# A minibinder against a probable nicotinate-nucleotide adenylyltransferase

The starting design is a helical minibinder of 63 residues, and its target is a probable nicotinate-nucleotide adenylyltransferase from Xanthomonadales. All structures and binding effects described here are computed predictions, not measurements.

Target sequence: MKALALLGGTFDPVHVGHLRAAIEAREALDAEELRLLPCALPPHRDRPSVGPEQRLQMLERAVAGLPRISCDPRELQRRGPSYSYDTLVSVRAEIGEQRPLVLVLGADAFAGLPGWYRWREIIDLAHIAVLSRPDAHGLIDPRLEELLAMTGTAEPAQLSRSPAGRVLRLEIPPLPVSSTLIRARLGQGRNVRYLVPDPVIELIREQGWYGASNGMDRSDL

Starting design: MSDEQREWLEQFLEHQDFEGFPELRAATEALLADEDAEPGDFYDFFDRFADTPALAGAYRRFD

The two are predicted to dock like this:
Amino acid sequence: MKALALLGGTFDPVHVGHLRAAIEAREALDAEELRLLPCALPPHRDRPSVGPEQRLQMLERAVAGLPRISCDPRELQRRGPSYSYDTLVSVRAEIGEQRPLVLVLGADAFAGLPGWYRWREIIDLAHIAVLSRPDAHGLIDPRLEELLAMTGTAEPAQLSRSPAGRVLRLEIPPLPVSSTLIRARLGQGRNVRYLVPDPVIELIREQGWYGASNGMDRSDL
Amino acid sequence: MSDEQREWLEQFLEHQDFEGFPELRAATEALLADEDAEPGDFYDFFDRFADTPALAGAYRRFD
Repeated sequence: MKALALLGGTFDPVHVGHLRAAIEAREALDAEELRLLPCALPPHRDRPSVGPEQRLQMLERAVAGLPRISCDPRELQRRGPSYSYDTLVSVRAEIGEQRPLVLVLGADAFAGLPGWYRWREIIDLAHIAVLSRPDAHGLIDPRLEELLAMTGTAEPAQLSRSPAGRVLRLEIPPLPVSSTLIRARLGQGRNVRYLVPDPVIELIREQGWYGASNGMDRSDL
Repeated sequence: MSDEQREWLEQFLEHQDFEGFPELRAATEALLADEDAEPGDFYDFFDRFADTPALAGAYRRFD
């Protein structure tokens, strides 16, 4: 049975680094679908017009026309912190107990997993796929070492054989793109084409988000 | 702070396990106790604790 994969984040804004990671992960897992989940974090004071709903709007534009990649707004429909435990409980209630579910994490996020709300129970609800290119440093939380010893696998195909319970490392090509870089370039009136999808750039410029100019003068070519 | 920001912190304080993160707990409690806190104080709190796993786990999974 093909898995459902989830990739959560802030997406402020979404960029090609996010989208390439989503595509690579879906393909490596052979998942039926990968859903991008924007978190409910309130808008930053530097950009008060760009809140969770606007980040979702950009995500929807970014994935329009991509097969098997979609947005899931469920974290925006909850108040308070966007805990992955709560998200996984709600997704598991939607898809049933049998379908494989994969939570896709960046390596830095996985390294901090023991600090997460109800982190020991996450593996009971989903598999974890860790997107990794960087070297693991020598100091790993002993609790994570224990988790990896009990649940680790090198084979993506094993995640299709059970609903939850395994940790898989996926190597994907890194892209040196961040939302911070994108926001800085937009505030300086610089071009972000090929770092952000064109439909997202158009929306950002129409709305004036991130200090972007209207686009009459800077997008003229 | 907005009502949404205050509720975020209230739920964070109620649900998060602060073992190993006593400074984060104290800062959360102090921000909630400040009836004059502004929306910017919410974001200064996030900037202060940006690399703390207990806070990052409440909103960031891939960046």

The binder's helix 1 lies along target Arg79 to Tyr83, helix 3 meets the loop from target Leu41 to Arg45, and helix 4 touches target Gly112, Ser82 and Tyr83. The tail reaches into a pocket lined by target Gly8, Leu105 and Gly106.

Each candidate is compared with the working design, the best so far. Residues belong to the binder unless marked as the target's.

## The tail pocket and the target's Leu41–Arg45 loop

Following Phe12 to Met and Arg61 to Ile, the complex shows impaired predicted binding. Arg61 packs against target Gly8, Leu105 and Trp116, forms a salt bridge with target Glu75, and hydrogen-bonds to target Ser84 and Gly106. Short, uncharged Ile only grazes target Thr10, and the pose shifts. Position 12 brushes target Pro81 and Tyr83 either way, so Arg61 is the likelier cause, though it is not changed alone.

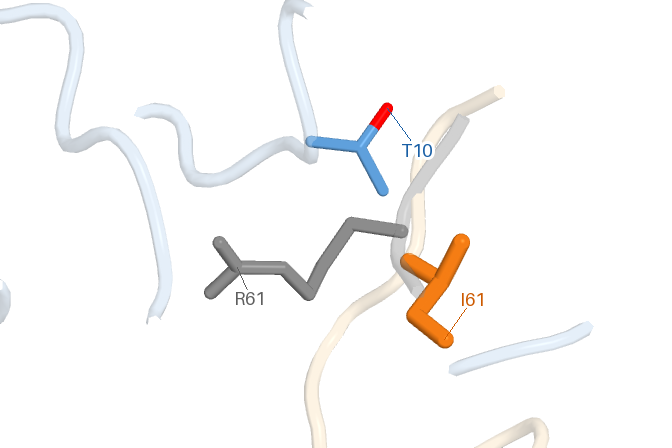
Arg61 to Ile near target Thr10, with the old binder laid onto the new pose; the old side chain is gray, the new one orange and target residues blue. Here and below, any dashes link polar atoms that lie close in one sampled model; the description keeps to bonds found in a majority of the models.

The Tyr43 to Asp form is predicted to grip the target about as tightly. Tyr packs on target Pro43 and His44 and hydrogen-bonds to the former's backbone, while Asp keeps only the His44 contact. The ring appears dispensable, and the working design stays.

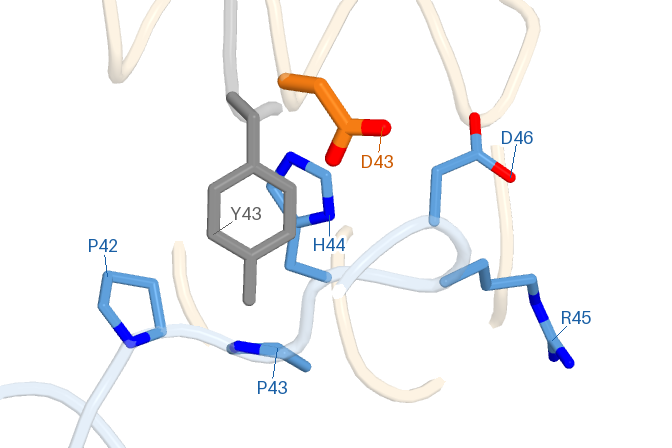
Tyr43 to Asp beside target Pro42 to Asp46.

With Glu4 to Phe and His15 to Tyr, the binder is predicted to bind more strongly. Glu4 has no steady contact, whereas Phe packs on target Pro42, and aromatic rings generally sit well against proline. Tyr15 keeps the histidine's contact with target Tyr117 but not with target Tyr83. Their contributions are not separated, and both enter the working design.

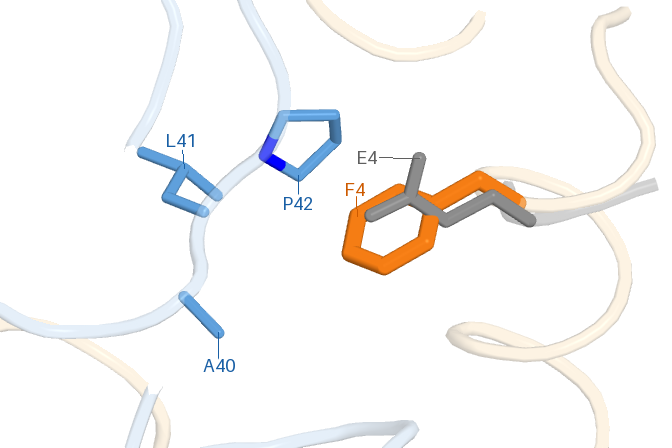
Glu4 to Phe near target Ala40, Leu41 and Pro42.

Arg61 to Phe is expected to weaken the complex greatly. The ring only skims target Ala109, giving up arginine's packing, salt bridge and hydrogen bonds. New backbone hydrogen bonds from Phe62 and Asp63 do not compensate, suggesting that bulk cannot substitute for a long, positive side chain.

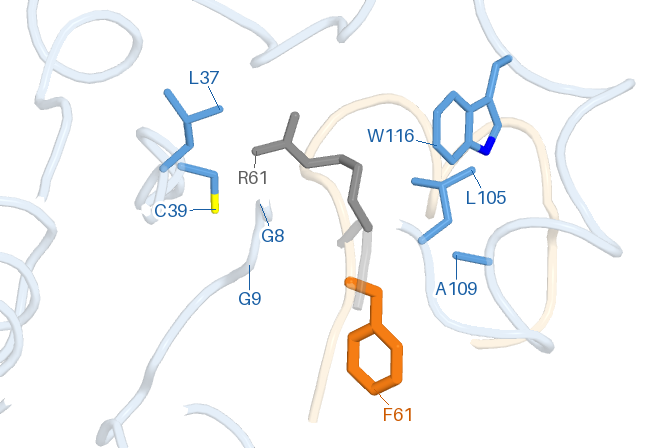
Arg61 to Phe among target Gly8, Leu105, Ala109 and Trp116.

Given Glu7 to Asp and Tyr43 to Asp, the binder is expected to bind better. The shorter Asp7 loses the salt bridge to target Arg79. Asp43 trades contacts with target Pro42 and Pro43 for packing and a hydrogen bond at target Arg45, whose charge may suit it, while Phe4 extends onto target Pro43 and Pro52. Asp43 alone made little difference earlier, so the gain may depend on the combination. Both are carried forward.

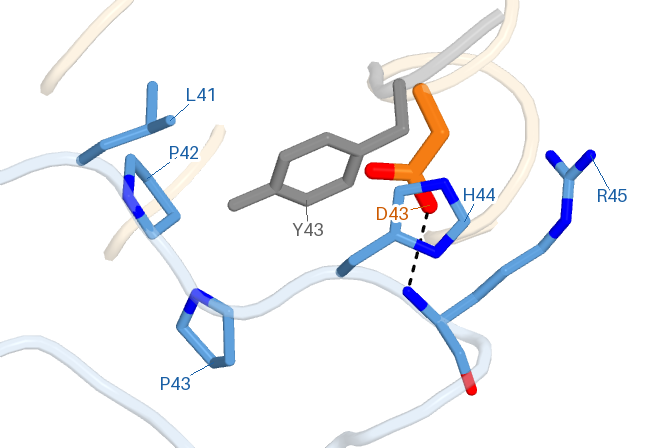
Tyr43 to Asp along target Leu41 to Arg45.

Following Arg61 to Phe in this updated design, predicted binding is severely impaired. No reliable pose emerges, consistent with arginine anchoring the tail at target Glu75 and Ser84.

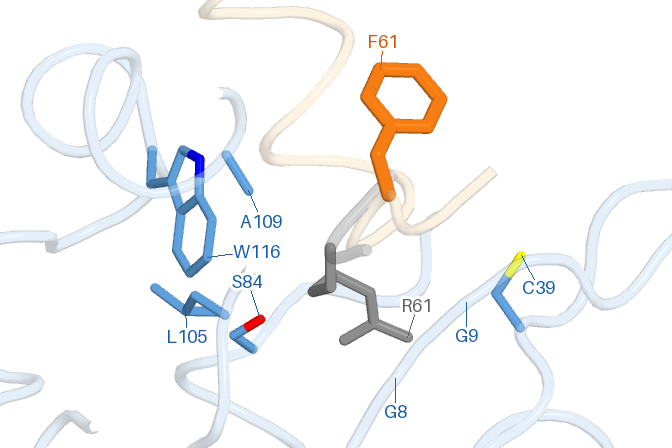
Arg61 to Phe near target Gly8, Ser84, Leu105 and Trp116.

## Helix 4 and the tail

The form with Ala58 to His and Phe62 to Tyr is predicted to grip less tightly. His58 adds packing on target Pro81 but loses the backbone hydrogen bond to target Ser82. Tyr62 retains target Ala21 and Leu131 but loses target Leu7, His18 and Gly106, perhaps because its hydroxyl fits this largely nonpolar pocket poorly. Either replacement could be responsible.

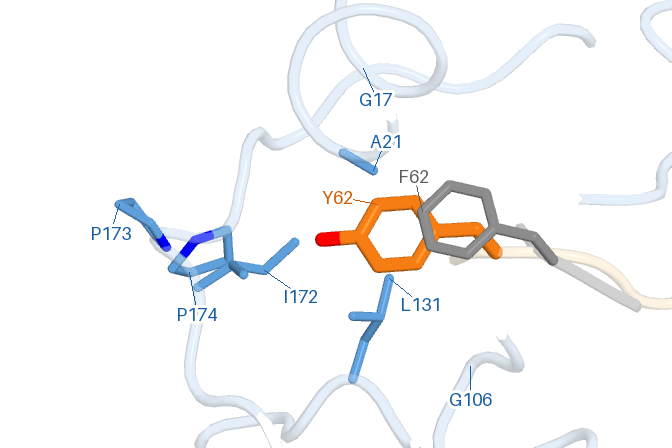
Phe62 to Tyr near target Ala21, Gly106 and Leu131.

With Pro53 to Asn and Asp63 to Thr, the binder is predicted to bind less strongly. Asn still packs on target Gly112, and Thr exchanges glancing contacts for packing on target Asp108. However, Arg61 loses its salt bridge and Phe21 leaves target Gly115, so the cost may be indirect.

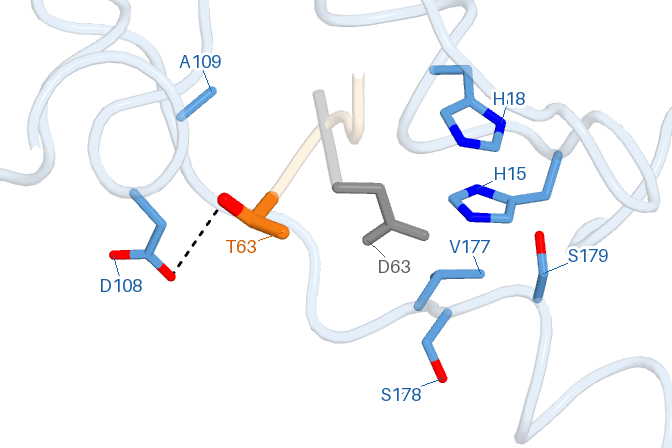
Asp63 to Thr near target His15, His18, Asp108 and Val177.

Ala54 to Gly is expected to weaken the complex sharply. Both residues merely brush target Gly115, and Phe4's lost contact with target Pro43 explains little. Glycine's flexibility may destabilize helix 4.

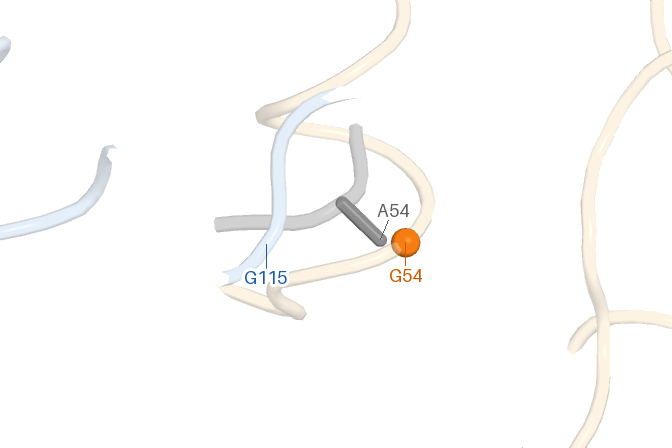
Ala54 to Gly opposite target Gly115.

## Along target Leu41–Arg45 and Arg79–Pro81

Given Gln5 to Phe and Tyr59 to Arg, the binder is predicted to bind far worse, and modelling finds no dependable pose. In the working design, Gln5 rests on target Pro42 and Tyr59 on target Leu41. A charge beside that leucine could be costly, but the replacements are not separated.

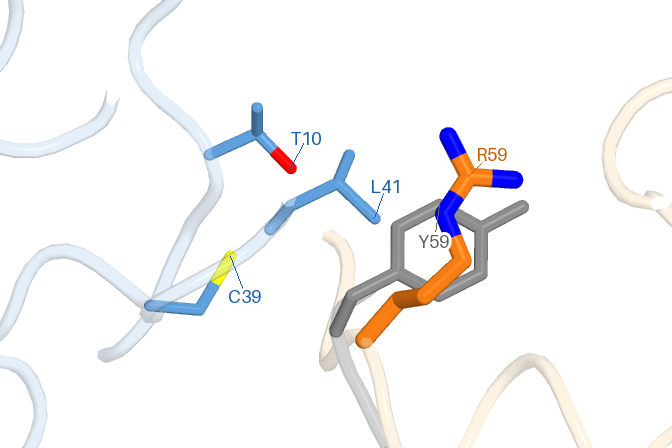
Tyr59 to Arg near target Thr10, Cys39 and Leu41.

Following Phe12 to Ala and Phe46 to Arg, predicted binding is greatly impaired, again without a trustworthy pose. The lost rings cover target Pro81 and Leu41, respectively, and may also support the binder's fold.

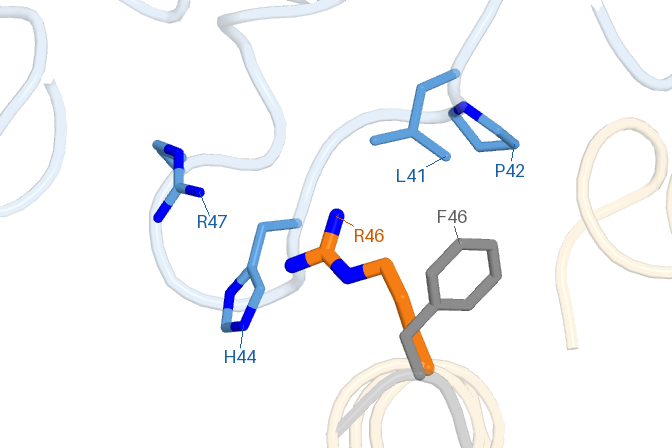
Phe46 to Arg near target Leu41, Pro42, His44 and Arg47, with the variant laid onto the earlier design's pose.

The form with Asp43 to Gln and Asp44 to Glu is predicted to grip far less tightly. Gln43 hydrogen-bonds to target His44 instead of the target Arg45 backbone, and Glu44 preserves the salt bridge to target Arg45. Farther off, Ala58 leaves target Tyr83 and Phe62 leaves target Gly106. These modest changes do not clearly explain so large a loss.

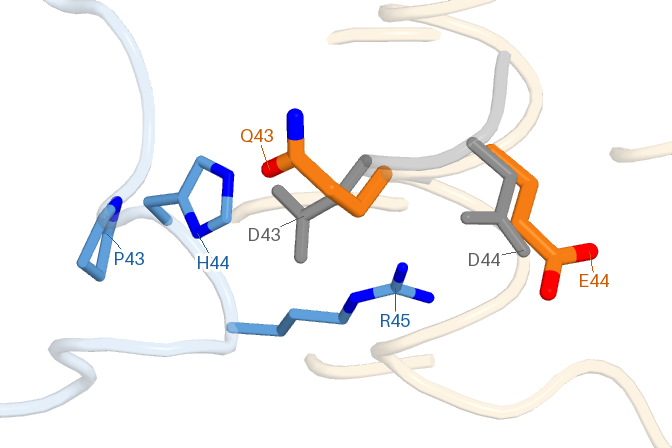
Asp43 to Gln and Asp44 to Glu beside target Pro43, His44 and Arg45.

With Phe4 to Glu and Asp7 to Glu, both starting residues, modelled binding is much weaker. Glu4 keeps only target Pro43 from the ring's proline patch, and Glu7 just grazes target Arg79. Gly40 loses its hydrogen bond to target Arg45, and Asp43 approaches the like-charged target Asp46. The result fits a role for Phe4 without isolating it.

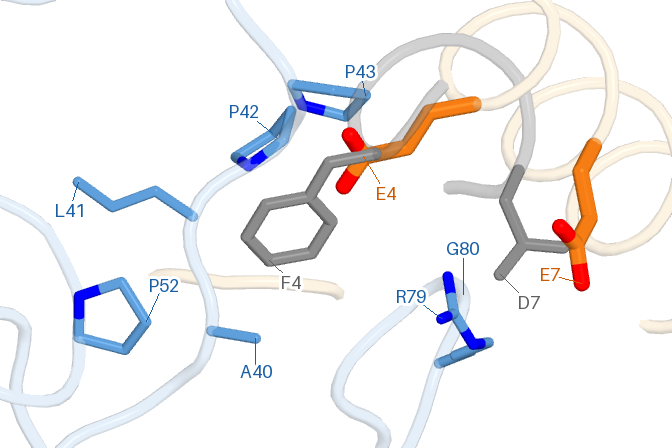
Phe4 to Glu and Asp7 to Glu near target Pro42, Pro43, Pro52 and Arg79.

Gly40 to Glu is expected to weaken the complex substantially. Glu keeps the backbone hydrogen bond to target Arg45 and adds packing there, while Ala58 loses target Tyr83. The contacts offer little explanation; the backbone may need glycine's freedom here.

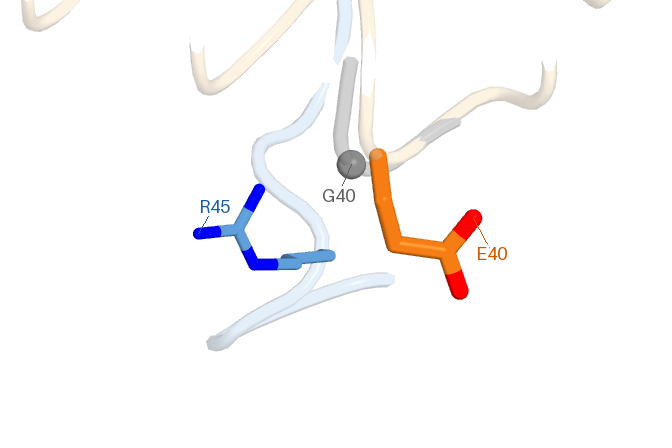
Gly40 to Glu beside target Arg45.

## Around target Gly112, Gly115 and Pro81

Given Pro53 to Tyr, the binder is predicted to bind worse. The ring adds target Ala111 to the existing contact with target Gly112, but Phe21 leaves target Gly115 and Arg61 loses target Leu105 and Gly106. As with Asn, giving up the rigid proline may unsettle the tail.

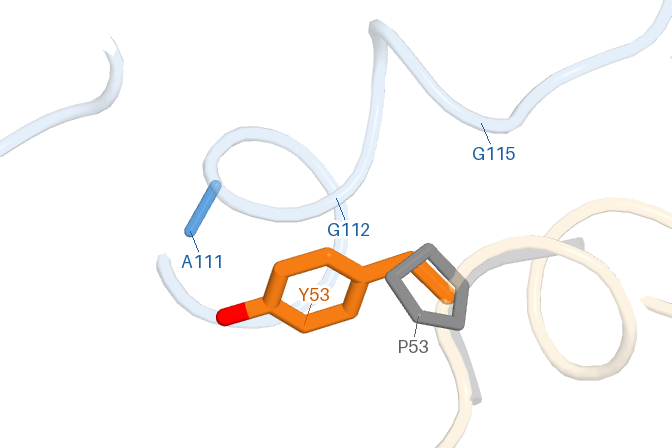
Pro53 to Tyr near target Ala111, Gly112 and Gly115.

Following Pro22 to Glu, predicted binding improves. Neither residue steadily touches the target, so contacts do not explain the gain; Glu may suit helix 2 or the binder's overall charge. It joins the working design.

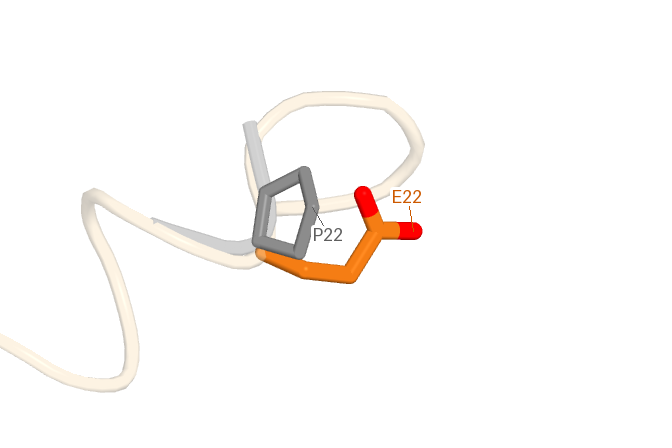
Pro22 to Glu, with no target residue close enough to draw.

The form with Phe12 to Met and Ala54 to Gly is predicted to grip much less tightly. Met still packs on target Pro81 and Gly still brushes target Gly115, but Gln16 loses its hydrogen bond to target Gly115 and Tyr59 leaves target Leu41. Gly54 alone caused a large drop earlier, so it could account for this one.

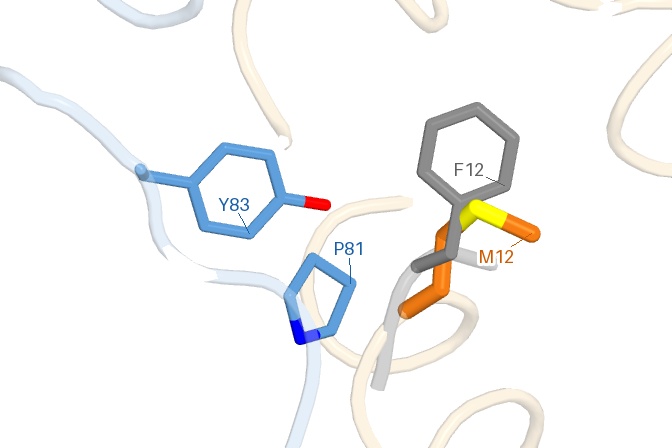
Phe12 to Met near target Pro81 and Tyr83.

## What the target wants

The best design carries Glu4 to Phe, Glu7 to Asp, His15 to Tyr, Pro22 to Glu and Tyr43 to Asp. It is predicted to bind far better than the start, with a confidently modelled interface in which Asp7 forms a salt bridge to target Arg79.

Final design: MSDFQRDWLEQFLEYQDFEGFEELRAATEALLADEDAEPGDFDDFFDRFADTPALAGAYRRFD

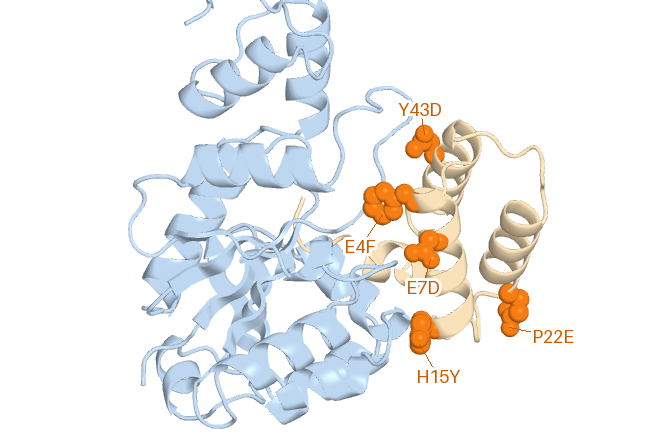
The whole final complex, with the target pale blue, the binder pale orange and side chains that differ from the start as orange spheres.

The predictions favor Arg61 reaching target Glu75 and Ser84, with Phe62 in the adjacent nonpolar pocket. They favor aromatic cover for the target's loops: Phe4, Trp8 and Phe12 on the prolines, and Phe46 and Tyr59 on target Leu41. Short acidic side chains at 43 and 44 suit target Arg45. Apart from Arg61, these preferences rest largely on paired replacements or modelled contacts.

Away from the closest packing, the predictions favor Glu22 and keeping Gly40, Pro53 and Ala54, probably for the binder's own shape. They disfavor hydrophobic replacements at 61, glycine at 54, and larger side chains at 40 or 53, even where these add contacts.